# A minibinder against 4-carboxymuconolactone decarboxylase

The binder covers a patch of 4-carboxymuconolactone decarboxylase where small hydrophobic side chains from several helices adjoin a proline-containing loop, with acidic residues around the rim. All structures and outcomes here are computed predictions for this interface, not measurements.

Target sequence: MPPPKRDRWRETVDRDRRASSTLLRVTQGNSTDDRPTTRAERYEHGRAVFGAVNEAAPGAIAEALADVSPELEHQISAWAYGEMYARPHLEPRDRQLVTLGMLAALGGCEAQLDIHVGTALDVGLTPREIVEALLQSAVYCGFPRALNATAVAKEVFGRRGLLPVE

Starting binder, 73 residues: SRIEERFERAGGAAAVRMLAARFLARARNGEMSEAQKREFVRLLKEFLEERGPDADPRIVRQLREAIEEVERR

Here is the predicted structure of the unmutated complex.
């Protein structure tokens, strides 16, 4: 006889989270703030959010930075994902639109644009919506940066079989 | 199952919302079987039943909307 649905969900979550997320369970009992409060808790929460967005990326970035700047990986996970992208006031797709516009405008962020165009598709943005965000960025960052960003998006769309853009 | 394992790993409301957005996008694109859609909806409903009262109401609304849309498809 399978366990009751409510007990099964609780047991399954507790089992998988017990090794790394015990502190998150403790803070979730706080009626006014269930956000993590320690550096370690913020990191574990951030890794969970980051892994939900991209299953492979947290491990890959941690490995790539472990011998040069593990703190940069910590800050990407704990702060960028756990404390900024996790905020409820914008939906994940809207967060990606803001990110795409900023990366296009900065210039020189082609590797990050590649990742974030992929993430934008994964959270439900269409190729047309992505192209429109990059086009809008030209109003503030000019044609060279908008062209460079659009070229990155084209490469991602091509790898995913999404060309031509409707 | 792979969907269940990913939801278990996510654990909290913020991560579950991100994961739900990804599965909703796949459903919109016709990339989920009927069994996968049922499992997705079941897992979200269970999460909302157990954790929804303490989660941010904007996240709860987003998860309910995702359930409704996948059920329509």
């Amino acid at each position: 006889m399978p366990p009751p649905k409510r007990d099964r969900w609780r047991e399954t979550v507790d089992r998988d989270r017990r090794a790394s997320s015990t502190l998150l369970r403790v803070t979730q009992g706080n009626s006014t703030d269930d956000r993590p409060t320690t550096r370690a808790e913020r990191y574990e929460h951030g890794r969970a959010v980051f892994g939900a967005v991209n299953e492979a990326a947290p491990g890959a970035i941690a490995e790539a930075l472990a011998d040069v700047s593990p703190e940069l990986e910590h800050q990407i996970s704990a702060w960028a994902y756990g404390e900024m992208y996790a905020r409820p006031h914008l939906e994940p797709r809207d967060r990606q639109l803001v990110t795409l516009g900023m990366l296009a405008a900065l210039g020189g962020c082609e590797a990050q644009l590649d990742i974030h165009v992929g993430t934008a598709l994964d959270v439900g943005l269409t190729p047309r919506e992505i192209v429109e965000a990059l086009l809008q960025s030209a109003v503030y960052c000019g044609f060279p940066r908008a062209l460079n960003a659009t070229a990155v998006a084209k490469e991602v769309f091509g790898r995913r079989g999404l060309l031509p853009v409707e | 199952s792979r969907i269940e394992e990913r939801f278990e790993r996510a654990g909290g409301a913020a991560a579950v919302r991100m994961l739900a957005a990804r599965f909703l996008a796949r459903a919109r694109n016709g990339e989920m079987s009927e069994a996968q859609k049922r499992e997705f909806v079941r897992l979200l409903k269970e999460f909302l039943e157990e954790r929804g009262p303490d989660a941010d109401p904007r996240i709860v609304r987003q998860l309910r909307e995702a359930i409704e849309e996948v059920e329509r498809r």

Each mutant is compared with the parent, the best design up to that point. Residues belong to the binder unless marked as the target's.

## The target loop and neighboring helices

The first mutant is R51→E + I59→A. R51 grazes target W9, and I59, in helix 4, rests against target P88. The mutant ranks far lower. Neither new residue holds a contact, and R17 loses hydrogen bonds as the binder shifts. Alanine may be too short to cover the proline.

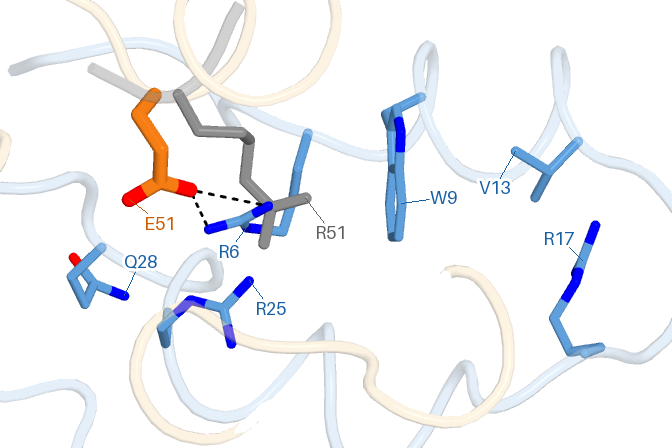
R51→E near target W9 and R17, with the old side chain gray, the new one orange and target residues blue. The close-ups each come from a single predicted structure, whose polar contacts are dashed; the text follows the consensus of the predictions, so the two can differ.

In E8→A + M18→F + R58→W, E8 has no lasting contact, M18 in helix 2 lies among target V49, A52, V53, Y85 and P92, and R58 touches target P88 and H89, hydrogen-bonding to the latter. This combination is computed to be favorable and becomes the parent. F18 keeps methionine's partners, while W58 gives up the hydrogen bond but also reaches target L90 and E91. Either ring may help by burying more surface.

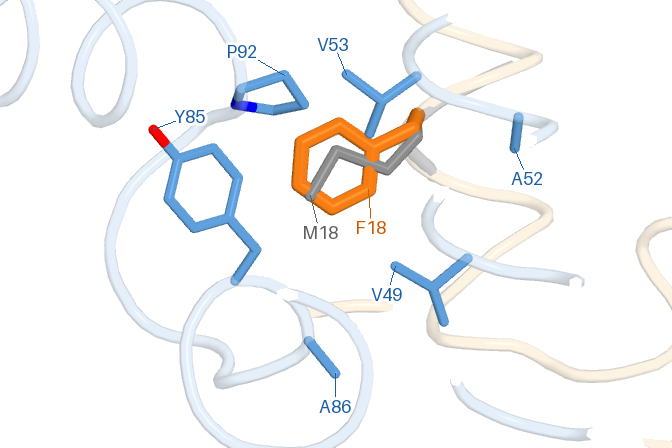
M18→F among target V49, A52, V53, Y85 and P92.

Next comes R17→E + A25→E + P57→N. R17 hydrogen-bonds to the backbone of target Y85, R87 and L90, A25 skims target D122, V123 and G124, and P57 has no steady partner. By the model, this mutant is far less likely to bind, and it finds no reliable placement. Glutamate cannot donate to backbone carbonyls, and E25 may repel target D122.

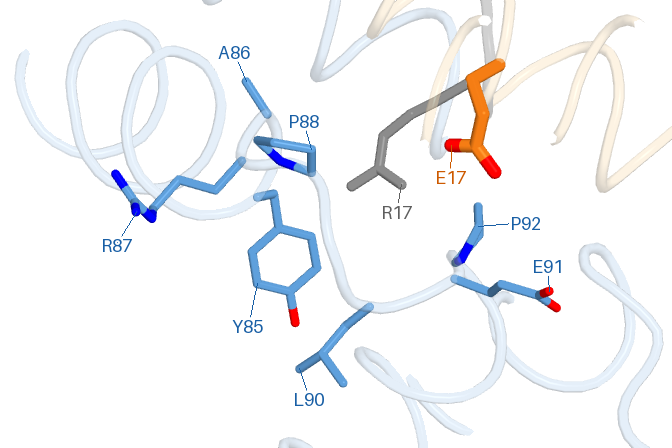
R17→E laid onto the parent's pose, beside target Y85, R87 and L90.

R22→L + P57→Q again changes P57, along with an arginine that hydrogen-bonds to target A52's backbone, touches target V123 and forms a salt bridge with target D122. A much weaker binder is expected. L22 retains only contact with target D122, so the lost polar bonds are a plausible cause.

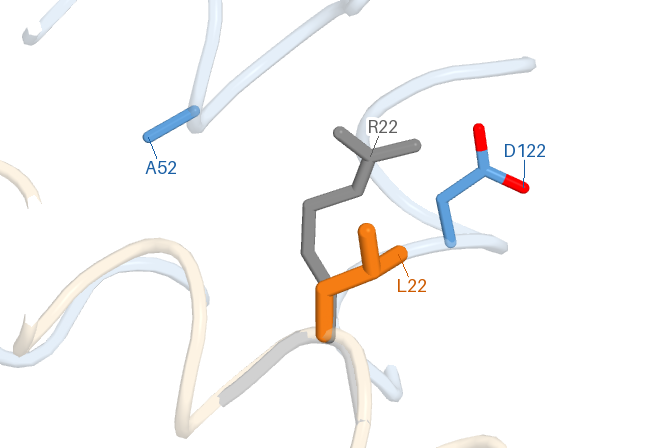
R22→L near target A52 and D122, with the parent laid onto the new pose.

A14→G + R17→Q alters an alanine lying against target A86 and the backbone-binding arginine, which sits near target R95. The mutant ranks higher and is carried forward. Q17 hydrogen-bonds to the backbone of target A86 and R87, and a shift brings A21 against target V123. Glutamine may suit this site by donating bonds without repelling target R95, though glycine could also let the helix settle.

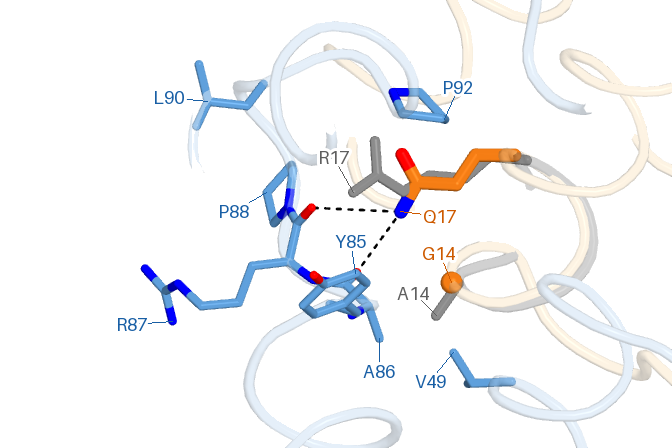
R17→Q and A14→G beside target V49, A86 and R87.

In I3→M + Q62→R, I3 makes no steady contact and Q62 leans on target E91. The ranking is essentially unchanged, so the parent stays. R62 touches the same glutamate without forming a salt bridge.

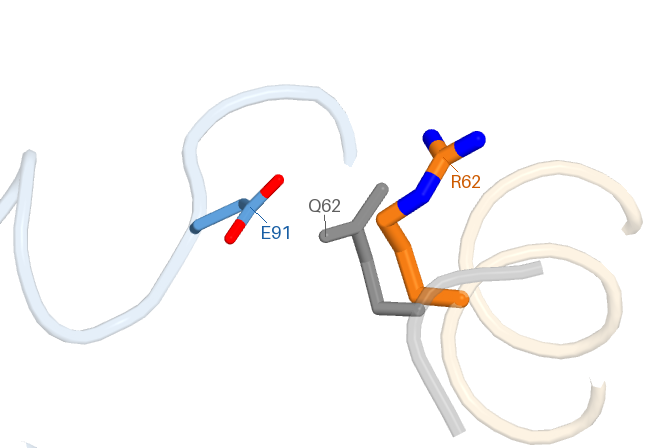
Q62→R beside target E91.

## The hydrophobic patch and its margins

R9→S + A10→L + F18→Y changes two residues that brush target A48, plus the ring seated among target A52, V53, Y85 and P92. The result is computed to be unfavorable. Y18 adds a hydrogen bond to target Y85's backbone, but the binder shifts and R22 loses its salt bridge with target D122. Accommodating the hydroxyl may cost more than it returns.

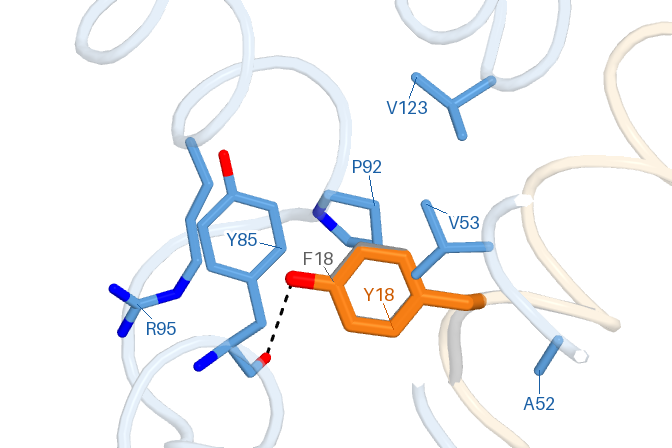
F18→Y among target A52, V53, Y85 and P92, with the parent laid onto the new pose.

With G14→V + D56→F, the old glycine lightly meets target V49 and A86, and the aspartate, in a binder loop, rests on target P88. The mutant ranks far lower and has no dependable pose. Either larger side chain could crowd a close approach.

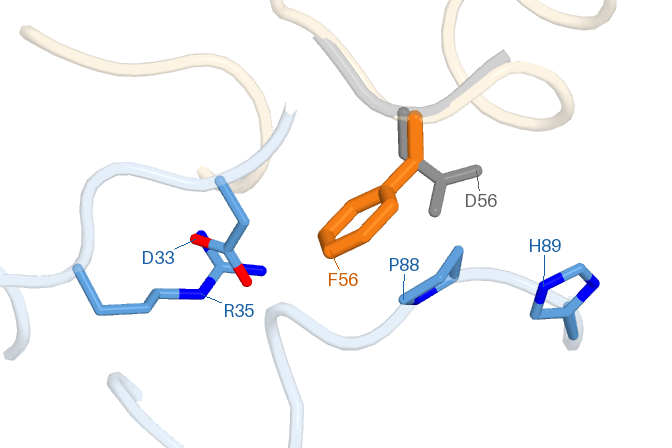
D56→F laid onto the parent's pose, near target D33, P88 and H89.

R2→K + D54→S replaces an arginine paired with target E55 and an aspartate grazing target T32 and D33. The model finds binding about as likely as before, and the parent is retained. K2 loses the salt bridge and S54 brushes target G29 and D34, suggesting that the old contacts matter little.

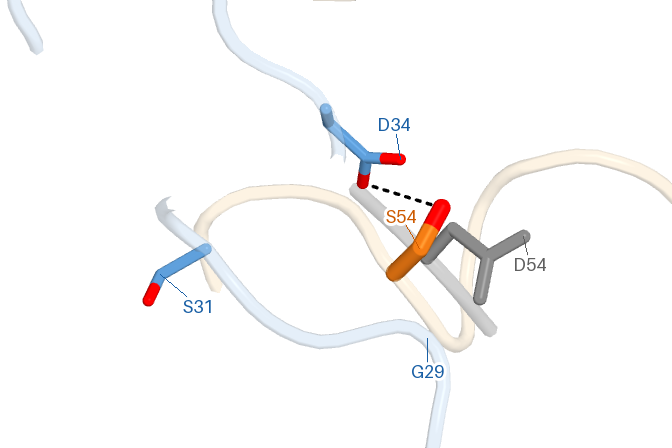
D54→S near target G29, S31 and D34.

In L19→E + A25→E + D56→Y, L19 lightly touches target A52, A25 borders target D122, and D56 meets target P88. Binding is predicted to be far less likely, with no trustworthy placement. The glutamates bring negative charge toward an acidic rim, and tyrosine may not fit at the loop.

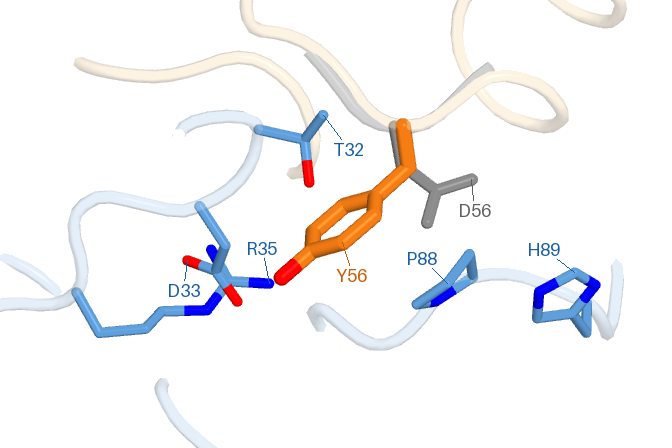
D56→Y laid onto the parent's pose, near target D33, P88 and H89.

R6→L + F18→L + D56→F removes helix 1's salt bridge to target E55, the ring in the hydrophobic patch and the aspartate at target P88. This is computed to be strongly unfavorable, and no convincing complex emerges. Leucine may underfill the patch, although D56→F is shared with an earlier poorly ranked mutant.

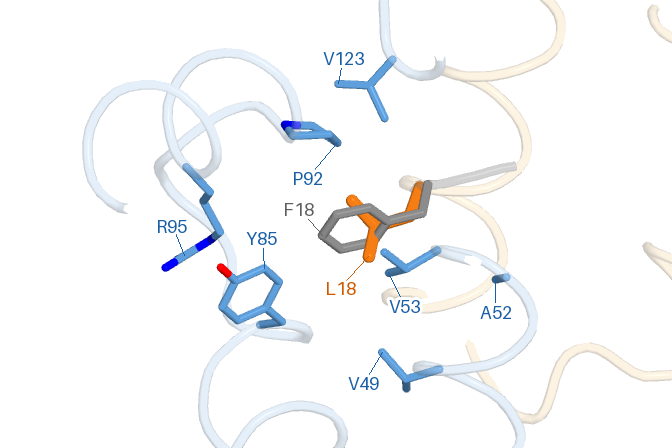
F18→L laid onto the parent's pose, among target V53, Y85 and P92.

## The charged rim and the loop

R6→D + A10→E + W58→Y changes the same partner of target E55, an alanine skimming target A48, and the tryptophan spanning target P88 through E91. The mutant ranks far below the parent. D6 now lies near target E55 and E10 near target D14, both likely repulsive, while Y58 no longer reaches target L90.

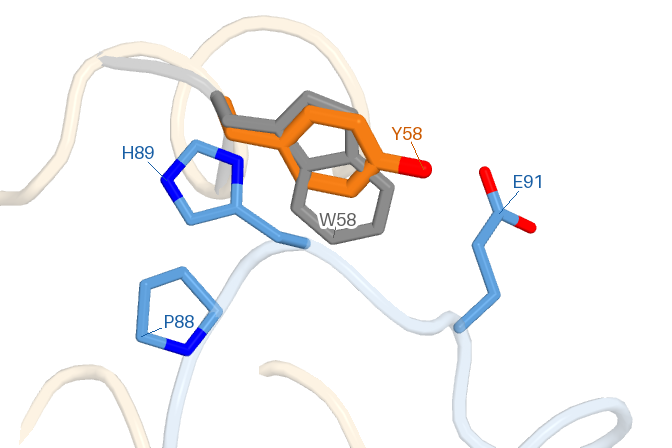
W58→Y beside target P88, H89 and E91, with the parent laid onto the new pose.

R6→L + Q17→R replaces that salt-bridging arginine and the glutamine bonded to the backbone of target A86 and R87. The model expects a weaker binder. L6 touches target E55 without pairing with it, and R17 regains its earlier backbone bonds but again approaches target R95. Either electrostatic change could explain the drop.

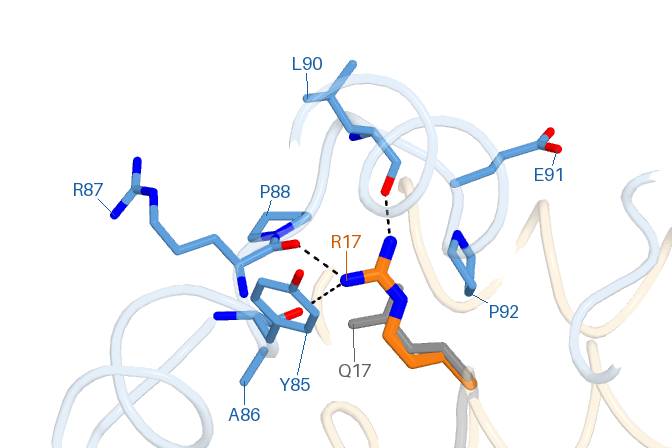
Q17→R beside target Y85, R87 and L90, with the parent laid onto the new pose.

In N29→R + Q62→R + R73→L, only Q62 starts with a steady contact, to target E91. This mutant is more likely to bind, by the model, and becomes the parent. R62 now forms a salt bridge with target E91, R29 grazes target L121, and R22 switches its salt bridge from target D122 to E55. The added charge pair may help, but Q62→R brought no gain alongside I3→M, so it cannot take sole credit.

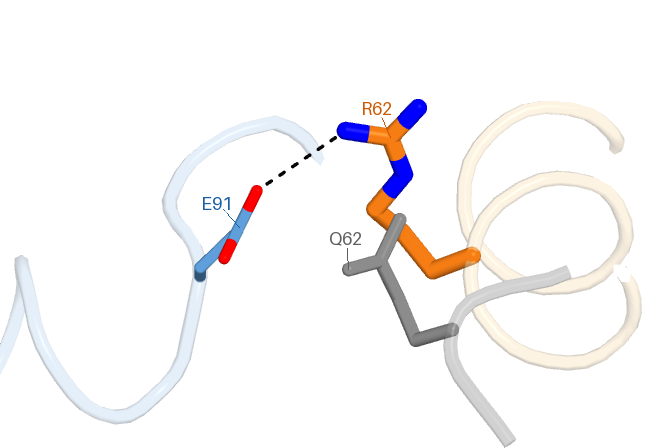
Q62→R next to target E91.

R22→Q + A25→K + E49→Y changes the arginine engaging target A52, V53, E55, D122 and V123, the alanine bordering target D122, and a glutamate with no steady contact. The outcome is computed to be highly unfavorable, with no reliable pose. Glutamine cannot supply the salt bridge. Since both charges at position 25 appear in poorly ranked mutants, space there may be limited.

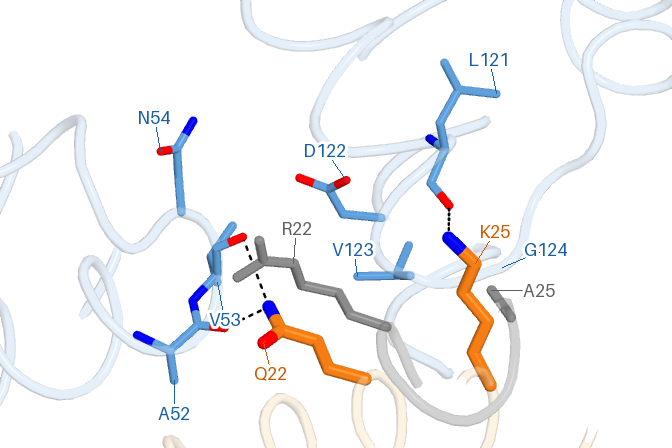
R22→Q and A25→K laid onto the parent's pose, near target A52, D122 and V123.

In A21→V + R42→S + D56→E, A21 sits between target P92 and V123, R42 has no lasting partner, and D56 contacts target P88. A far weaker binder is expected. V21 keeps its neighbors, but E56 leaves the proline and Q17 loses both backbone bonds. Valine's extra bulk may lever the helix out of position.

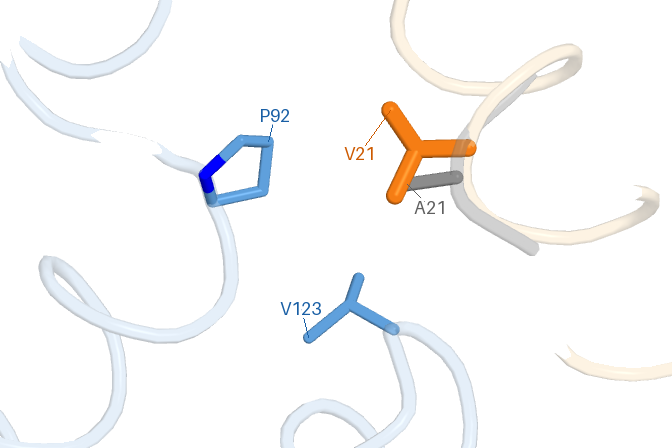
A21→V between target P92 and V123.

## What the target surface favors

The best design carries E8→A + A14→G + R17→Q + M18→F + N29→R + R58→W + Q62→R + R73→L. It ranks far higher than the start, and its interface is predicted with confidence.

Final sequence: SRIEERFARAGGAGAVQFLAARFLARARRGEMSEAQKREFVRLLKEFLEERGPDADPWIVRRLREAIEEVERL

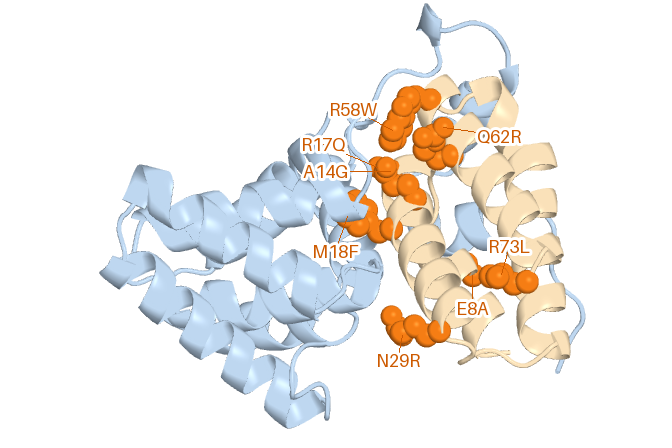
The final complex, with the target pale blue, the binder pale orange and side chains that differ from the start as orange spheres.

Every mutant combines replacements, so preferences at single positions are inferred. In helix 2, the predictions favor phenylalanine at 18 for the hydrophobic patch, a neutral hydrogen-bond donor at 17 for the target backbone, and small residues at 14, 21 and 25. Over target P88, they favor a compact D56 with the broad hydrophobic surfaces of W58 and I59. Arginines at 6 and 22 suit target E55, and one at 62 can pair with target E91.

The predictions argue against acidic residues facing the acidic rim, either charge at 17, larger side chains at 56 or along the close-fitting face of helix 2, and giving up R22.